# Fitting a nanobody to the molybdopterin synthase sulfur carrier subunit

Let's begin with a leucine. It sits just past a pair of prolines, near the double glycine that ends our target, the molybdopterin synthase sulfur carrier subunit from Neoptera, and it gives that tail a prominent hydrophobic side chain.

Here is the target: MSCGDTEKKKINIRILFFAKSRELAGLDEASFGLESSSITSLDLLGKISAAYNLEAIKTTIILAINQSYCNISEEEQLHLKEGDEIAIIPPLSGG

And here is our starting binder, a nanobody of 124 residues: QVQLQESGGGLVQPGSSLRLSCAASGFTFEDVYMHWVRQAPGKGPEWVSSISDDGSTINYATSVKGRFSISRDNPSKTLYLQMNSLRPEDSAVYYCAAGYMIFSVRFLMEGGYRGQGTQVTVSS

Predicted complex (target, then binder):
Amino acid sequence: MSCGDTEKKKINIRILFFAKSRELAGLDEASFGLESSSITSLDLLGKISAAYNLEAIKTTIILAINQSYCNISEEEQLHLKEGDEIAIIPPLSGG
Amino acid sequence: QVQLQESGGGLVQPGSSLRLSCAASGFTFEDVYMHWVRQAPGKGPEWVSSISDDGSTINYATSVKGRFSISRDNPSKTLYLQMNSLRPEDSAVYYCAAGYMIFSVRFLMEGGYRGQGTQVTVSS
Repeated sequence: MSCGDTEKKKINIRILFFAKSRELAGLDEASFGLESSSITSLDLLGKISAAYNLEAIKTTIILAINQSYCNISEEEQLHLKEGDEIAIIPPLSGG
Repeated sequence: QVQLQESGGGLVQPGSSLRLSCAASGFTFEDVYMHWVRQAPGKGPEWVSSISDDGSTINYATSVKGRFSISRDNPSKTLYLQMNSLRPEDSAVYYCAAGYMIFSVRFLMEGGYRGQGTQVTVSS
């Protein structure tokens, strides 16, 4: 990182919705813009939940980045890249 | 409660066939992807195969492709793994797992829904 390149890089990520999160969001997937490629998982979940009507289930969601679990943290920064996949995974529902 | 119960394992000779079953209950089986994962003693878990909710998309690990066949019967809420031409290196505990998509093996074993496993032992 050069001295003159401290500005956060804008990126677009791909969000995937399943089951209840798809029902609430009204979408199977979305492109979502972030003002910075560096963000905590807690902030990321908050932004997605507010944008896609997921507040009611936010605390039950499992977040996965590129098909790997993401621990929810307000301290550790994620370093996302353009096109990263973010899966919004609710618990399995009974039938 | 979500339940997954594997069966059909056993002790067989190299070259034999076995058919594993996984009975599912407590969730809408036809809405999810199903997976087989195996774990040999002293090794990390290894993804084996996945099948989409309607059965239209099927994937296999390179180590089993051409020998194993995954299938599902949604009316009976049952997942199957037909294992042909078994080798000693196929010996493992086999787990079925459920999710909404193809997930990493770590996700399936730690955070997903999986059964208790069925032992397959291939020995001469």

Every structure and outcome we'll discuss is a computed prediction, and none comes from an assay. Residues are numbered sequentially along each chain, without an antibody numbering scheme.

That leucine is the target's Leu92. In the starting model, the binder surrounds it with framework Val2, Phe27 from the CDR1 loop, and Tyr100 and Tyr113 from CDR3. Other CDR3 residues reach the target's Phe18, Gln67 and a patch formed by Ile62, Tyr69 and Ile89. Each step makes substitutions in the best design so far, which we'll call the current lead.

## Step 1: F107Y/G111S

When F107Y/G111S is introduced into the starting design, predicted binding holds about steady. The binder's Phe107 originally rests on the target's Ile62, Tyr69 and Ile89, with Gly111 at the edge of that patch. Each substitution adds a hydroxyl, but the variant cannot be placed reliably, so we can't say what those groups do. We keep the starting design.

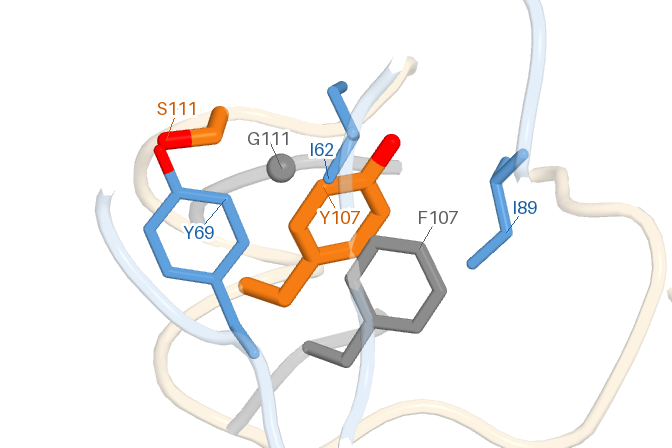
F107Y/G111S near the target's Ile62, Tyr69 and Ile89, with old side chains in gray, new ones in orange and target residues in blue. Throughout, dashed lines are the polar contacts of just the one model drawn; only those that persist from model to model count as bonds in the text.

## Step 2: Y100R/F103M

For the binder carrying Y100R/F103M, modelled association is disfavored relative to the current lead. Tyr100 normally lies against the target's Phe18, Ala19, Pro90 and Leu92, and the binder's Phe103 meets target Ile89. No dependable pose emerges, though arginine's charge plausibly suits those nonpolar neighbors poorly. Methionine's share is unknown.

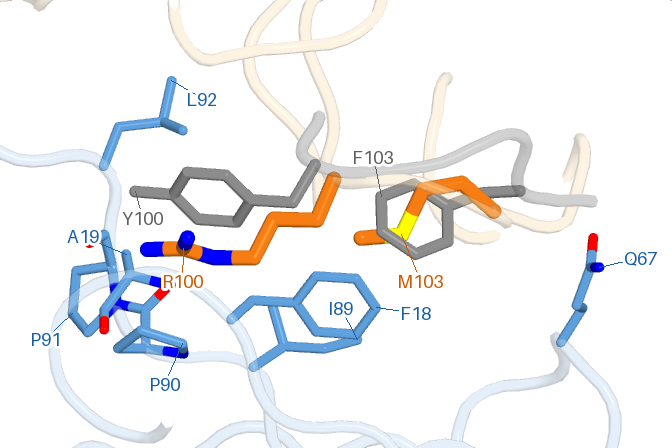
Y100R/F103M, laid onto the earlier design's pose, near the target's Phe18, Ile89 and Leu92.

## Step 3: M101R/Y113L

The computed effect of M101R/Y113L on binding is detrimental. In the current lead, Met101 contacts the target's Phe18 and Gln67, while Tyr113 covers target Leu92. Adding a charge at one site or removing a ring at the other could each cost packing, but the new geometry is uncertain.

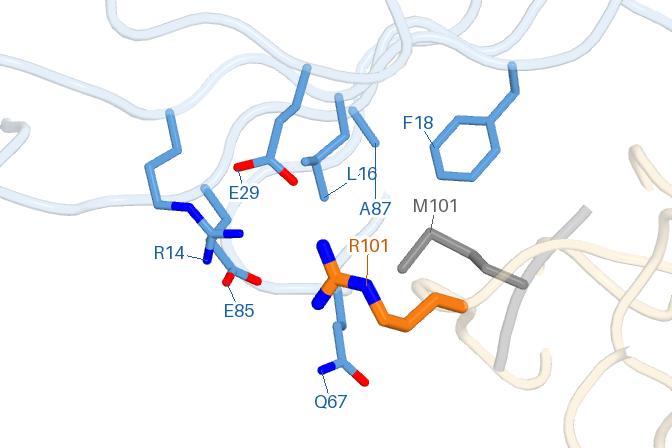
M101R near the target's Leu16, Phe18, Gln67 and Glu85.

## Step 4: F27L/Y100Q

For the F27L/Y100Q variant, we'd expect weaker binding than the current lead's. Both original rings lean on the target's Leu92, from different binder loops. We have no trustworthy view of their replacements, but a smaller leucine and a polar glutamine may enclose it less well.

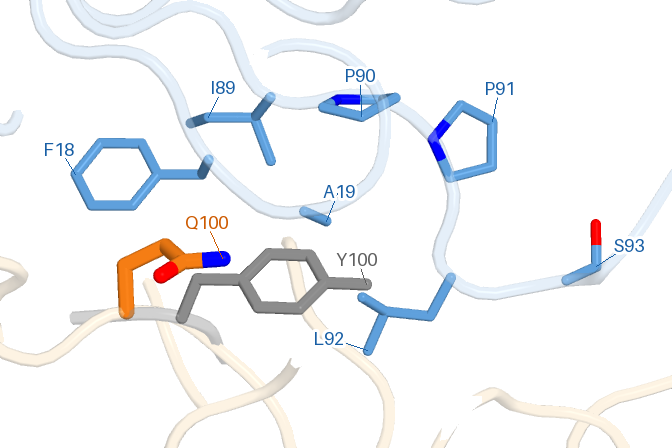
Y100Q near the target's Phe18, Ala19, Pro90 and Leu92.

## Step 5: Y100D/G111I

Y100D/G111I is predicted to weaken binding. Aspartate puts a short, charged group where tyrosine spans the target's Phe18 and Pro90, and isoleucine adds bulk where glycine skims target Ile62 and Tyr69. Burying a carboxylate is generally costly, though without a settled pose that explanation remains an inference.

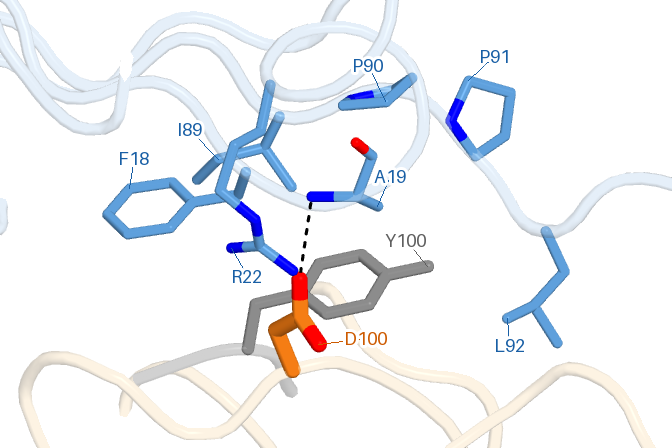
Y100D near the target's Phe18, Arg22, Pro90 and Leu92.

## Step 6: F27V/Y100F

Next comes F27V/Y100F, and its predicted binding is weaker than that of the current lead. Binder position 100 keeps its ring and loses only the hydroxyl, while position 27 gives up the ring that meets target Leu92. The variant's placement is unclear, and either loss could be responsible.

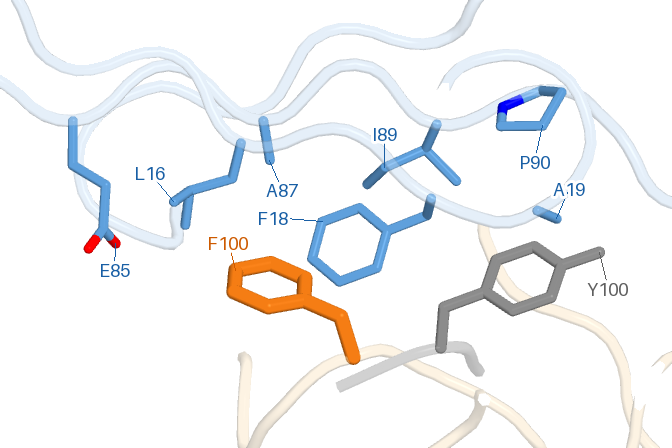
Y100F near the target's Leu16, Phe18, Ile89 and Pro90.

## Step 7: Y100E/F107K

When Y100E/F107K goes into the current lead, predicted binding declines. The original rings cover largely hydrophobic surface, around the target's Phe18 and Ile89 respectively. The new contacts are unresolved, but charged side chains would presumably gain little for shedding their water there.

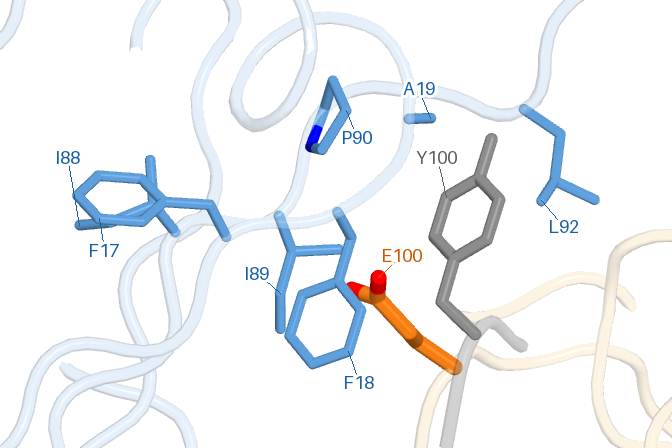
Y100E, laid onto the earlier design's pose, near the target's Phe18, Ala19 and Pro90.

## Step 8: M101I/G111P

With M101I/G111P, computed association is less favorable than the current lead's. Isoleucine branches near the backbone, unlike the flexible methionine that reaches target Phe18 and Gln67, and proline restricts a backbone that glycine leaves free. Either might distort CDR3, although no reliable structure confirms it.

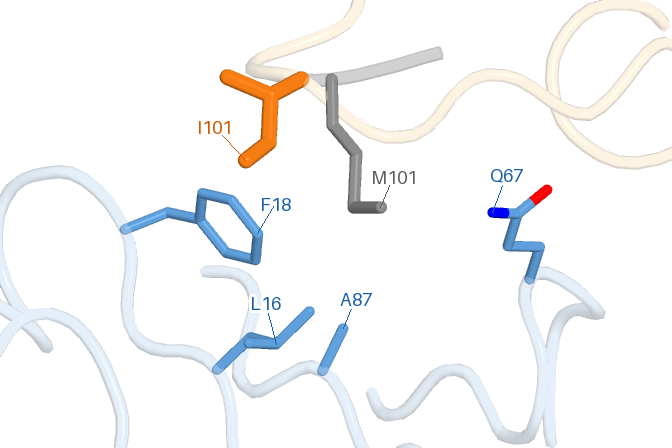
M101I near the target's Leu16, Phe18, Gln67 and Ala87.

## Step 9: F27L/S104H

The predicted effect of F27L/S104H is unfavorable. The binder's Ser104 hydrogen-bonds with the backbone of target Gln67, and its Phe27 sits against target Leu92. Histidine might crowd that close backbone approach, or leucine might cover less of the tail; the model is too uncertain to tell us. The starting design is still the current lead.

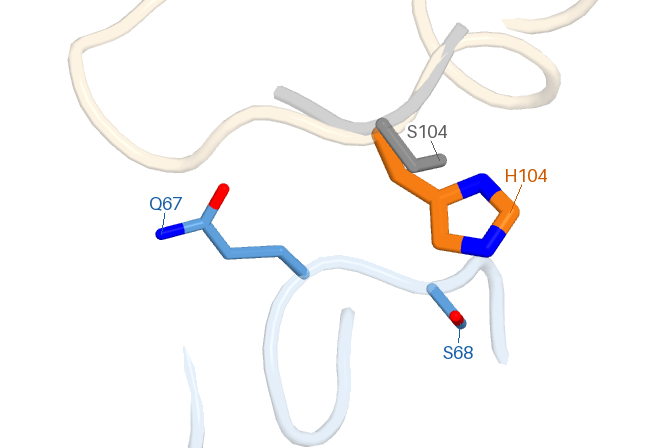
S104H, laid onto the earlier design's pose, beside the target's Gln67 and Ser68.

## Step 10: G99S/F103L

For G99S/F103L, we'd expect binding to be far stronger than the current lead's. Leu103 keeps phenylalanine's contact with the target's Ile89 and also meets Gln67. Ser99, like the glycine before it, makes no lasting target contact. Over in CDR1, Phe27 now reaches target Ser93, and Thr28 gains hydrogen bonds to the target backbone at Ser93 and Gly95.

Perhaps leucine fits more snugly, or serine shapes the loop from within, letting the whole binder settle against the tail. We can't divide the credit, and both substitutions are carried forward.

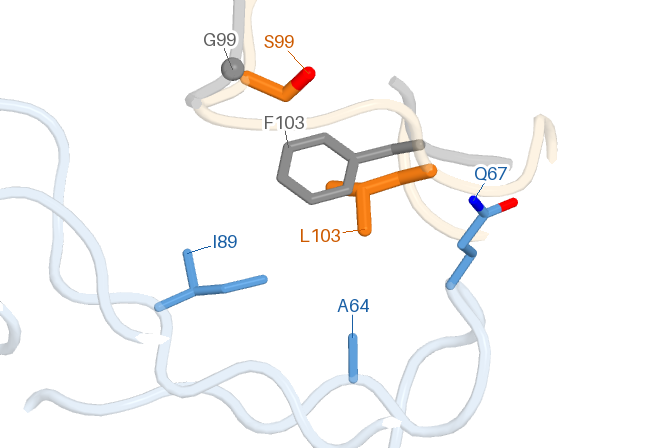
G99S/F103L with the target's Ala64, Gln67 and Ile89.

## Step 11: T28Q/Y113I

T28Q/Y113I greatly weakens predicted binding. Gln28 only grazes the target's Ser93, losing threonine's hydrogen bonds to Ser93 and Gly95. Ile113 still touches target Leu92 but lacks tyrosine's hydrogen bond to its backbone, and the binder's Tyr100 loses its bond to the backbone of target Pro91. This suggests that holding the tail takes polar contacts as well as packing.

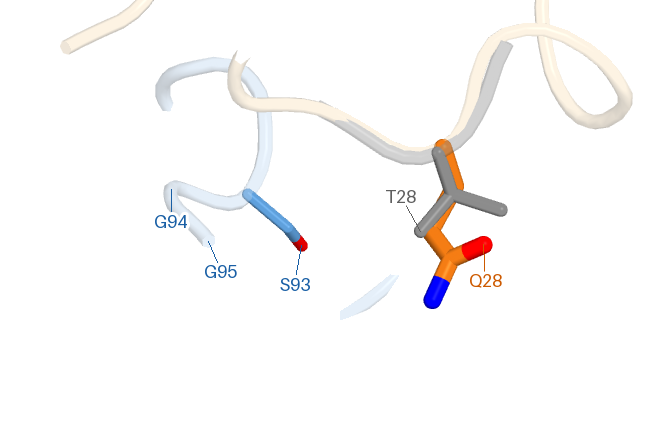
T28Q beside the target's Ser93, Gly94 and Gly95.

## Step 12: G26T/G111F

Now take G26T/G111F, whose modelled binding is far weaker than that of the current lead. Thr26 brushes the target's Ser93 and Gly94, much as glycine does. Phe111 actually gains packing on target Ile62 and Tyr69, as does Tyr113 on target Pro91. But the binder's Phe27 loses its contact with Ser93, and Thr28 its hydrogen bonds there. Added bulk may shift the binder, trading its hold on the tail for contact elsewhere.

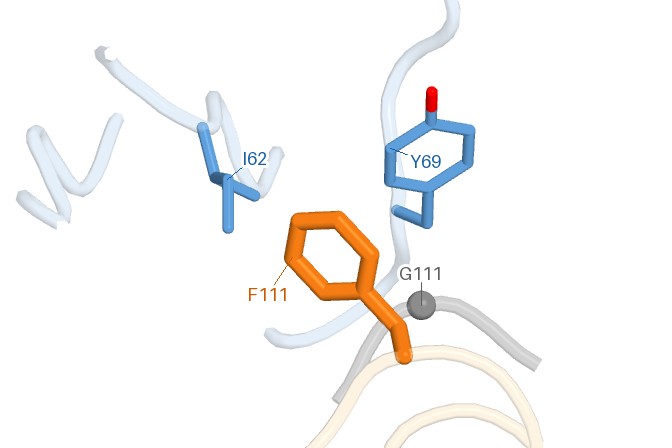
G111F beside the target's Ile62 and Tyr69.

## Step 13: L103Q/F107Q

When we introduce L103Q/F107Q, predicted binding falls sharply. In the current lead, Leu103 and Phe107 share the target's Ile89, and Phe107 also spreads across Ile62, Ala64, Ser68 and Tyr69. The variant has no convincing pose, but polar amides are probably a poor cover for this patch.

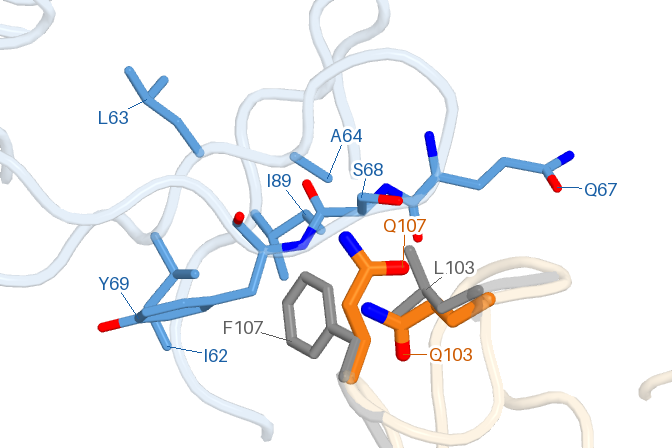
L103Q/F107Q, laid onto the earlier design's pose, near the target's Ile62, Gln67, Tyr69 and Ile89.

## Step 14: A98Y/Y100Q

For the binder carrying A98Y/Y100Q, predicted association is strongly disfavored relative to the current lead. Ala98 only just reaches target Leu92, so a tyrosine may lack room there. Glutamine replaces the Tyr100 that lies on the target's Phe18 and Pro90 and bonds to the Pro91 backbone. Where the new side chains end up is unresolved.

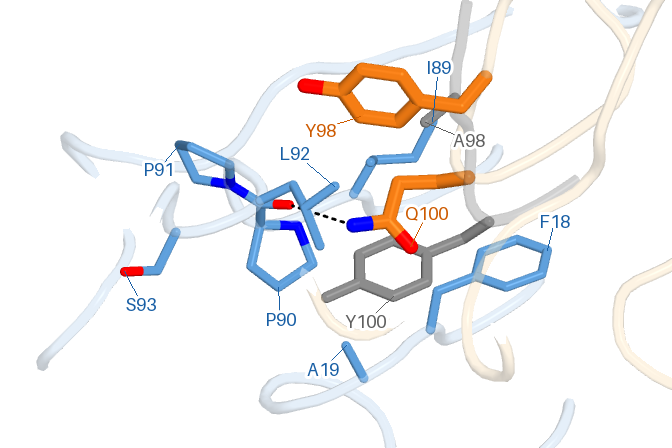
A98Y/Y100Q near the target's Phe18, Pro90, Pro91 and Leu92.

## Step 15: T28L/L103N

The modelled effect of T28L/L103N on binding is severely detrimental. Binder position 28 loses its hydroxyl beside the target's Ser93 and Gly95, while position 103 turns polar beside target Ile89. We can't place the variant, but each site seems to receive the chemistry better suited to the other.

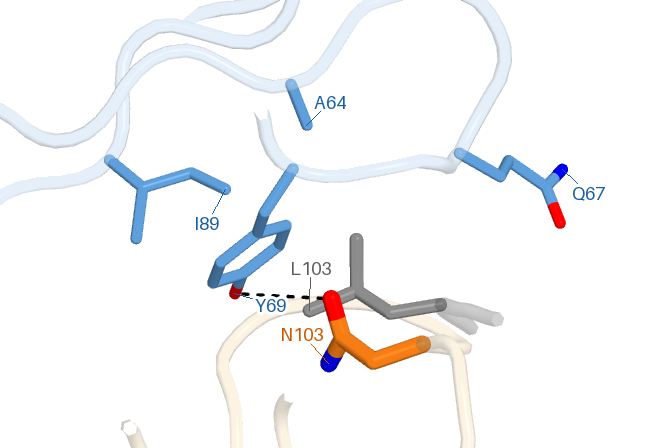
L103N near the target's Ala64, Gln67, Tyr69 and Ile89.

## Step 16: R106P/G111S

For R106P/G111S, we'd expect stronger binding than the current lead's. Ser111 rests against the target's Tyr69, which glycine merely skims. Neither arginine nor proline at binder position 106 contacts the target steadily, so proline may act by stiffening CDR3. Remember that G111S alongside F107Y gives no clear gain in step 1, so we can't credit serine alone. Both substitutions join the current lead.

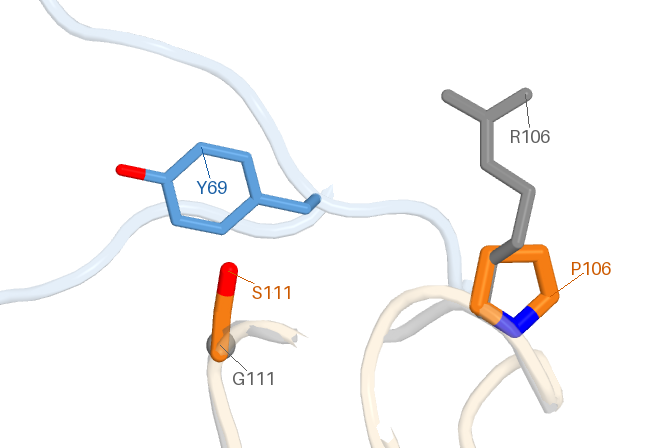
R106P/G111S with the target's Tyr69.

## Step 17: F27N/T28Q

F27N/T28Q is predicted to weaken binding greatly. The binder's Phe27 lies along target Leu92 and Ser93, while Thr28 bonds to the tail's backbone. Replacing both probably loosens CDR1's hold, although the model offers no firm arrangement to inspect.

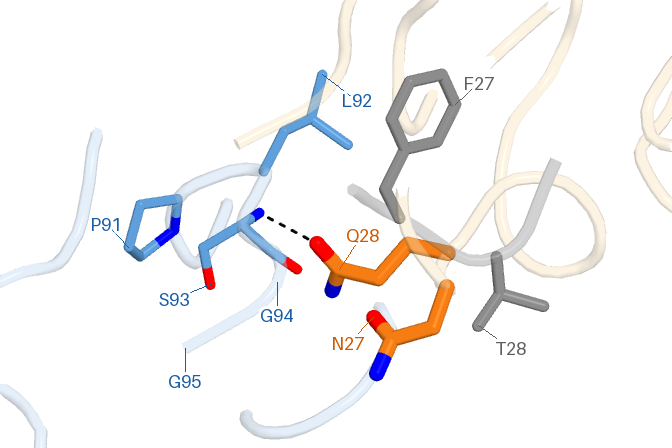
F27N/T28Q beside the target's tail, from Pro91 to Gly95.

## Step 18: L103E/S111G

Here we assess L103E/S111G, and its computed binding is far weaker than that of the current lead. Glutamate brings a charge to where leucine meets target Gln67 and Ile89, and glycine removes the side chain touching target Tyr69. Both could hurt, but the resulting contacts are unknown.

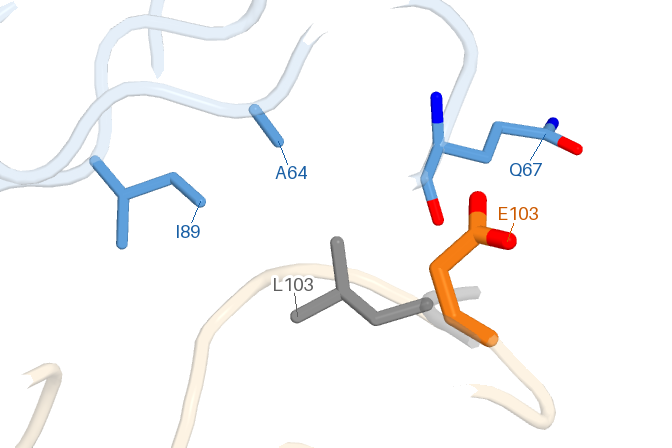
L103E near the target's Ala64, Gln67 and Ile89.

## Step 19: F27S/L103N

When F27S/L103N enters the current lead, predicted binding drops steeply. Small polar residues replace the hydrophobic ones that meet the target's Leu92 and Ile89. With no secure pose, we can only infer that packing suffers at one or both sites.

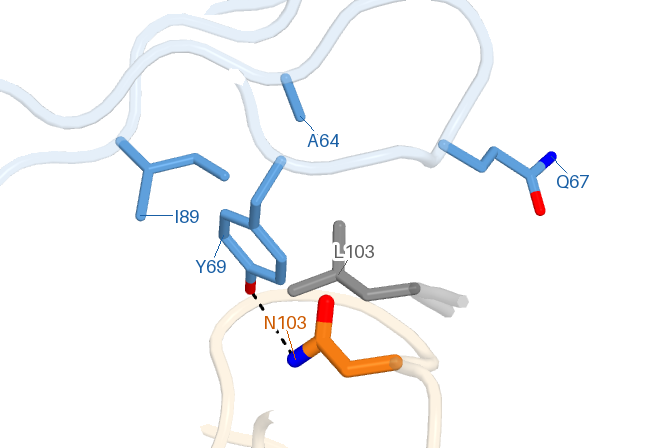
L103N with the target's Ala64, Gln67, Tyr69 and Ile89.

## What this target wants from a binder

The best design overall comes from step 16 and carries G99S/F103L/R106P/G111S. Its predicted binding is far better than the starting design's, and its interface is modelled with confidence.

Here is its sequence: QVQLQESGGGLVQPGSSLRLSCAASGFTFEDVYMHWVRQAPGKGPEWVSSISDDGSTINYATSVKGRFSISRDNPSKTLYLQMNSLRPEDSAVYYCAASYMILSVPFLMESGYRGQGTQVTVSS

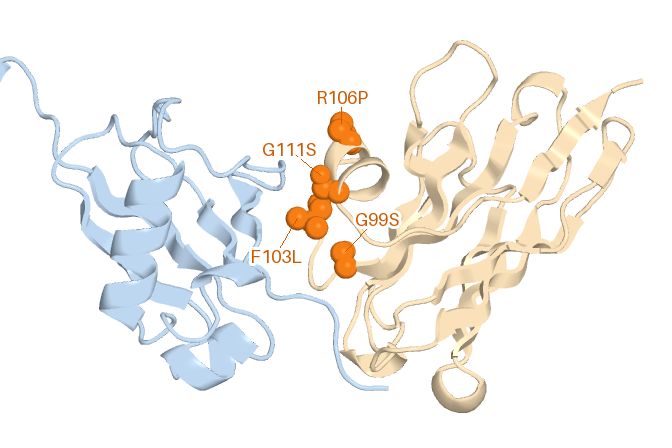
The whole final complex, with the target in pale blue, the binder in pale orange and side chains that differ from the start as orange spheres.

So what do the predictions favor? Along the target's tail, they favor aromatic packing combined with hydrogen bonds to the backbone. The binder's Phe27, Tyr100 and Tyr113 join Val2 around target Leu92. Tyr100 also covers the target's Phe18, Ala19 and Pro90 and bonds to Pro91, while Tyr113 bonds to Leu92. The binder's small, hydroxyl-bearing Thr28 holds target Ser93 and Gly95.

On the body of the target, they favor hydrophobic CDR3 side chains: Met101 against target Leu16 and Phe18, Leu103 against Gln67 and Ile89, and Phe107 across Ile62, Tyr69 and Ile89. Small binder residues complete the fit, with Ser104 pairing backbone to backbone with target Gln67 and Ser111 touching target Tyr69. Ser99 and Pro106 may help by shaping the binder's loop.

Because the substitutions come in pairs, each single-position preference is an inference. Taken together, the predictions favor avoiding charges and polar amides at binder positions 100, 103 and 107, avoiding bulk at 111, and keeping the rings at 27 and 113. They also favor preserving the hydrogen bonds to the tail over gaining extra packing elsewhere.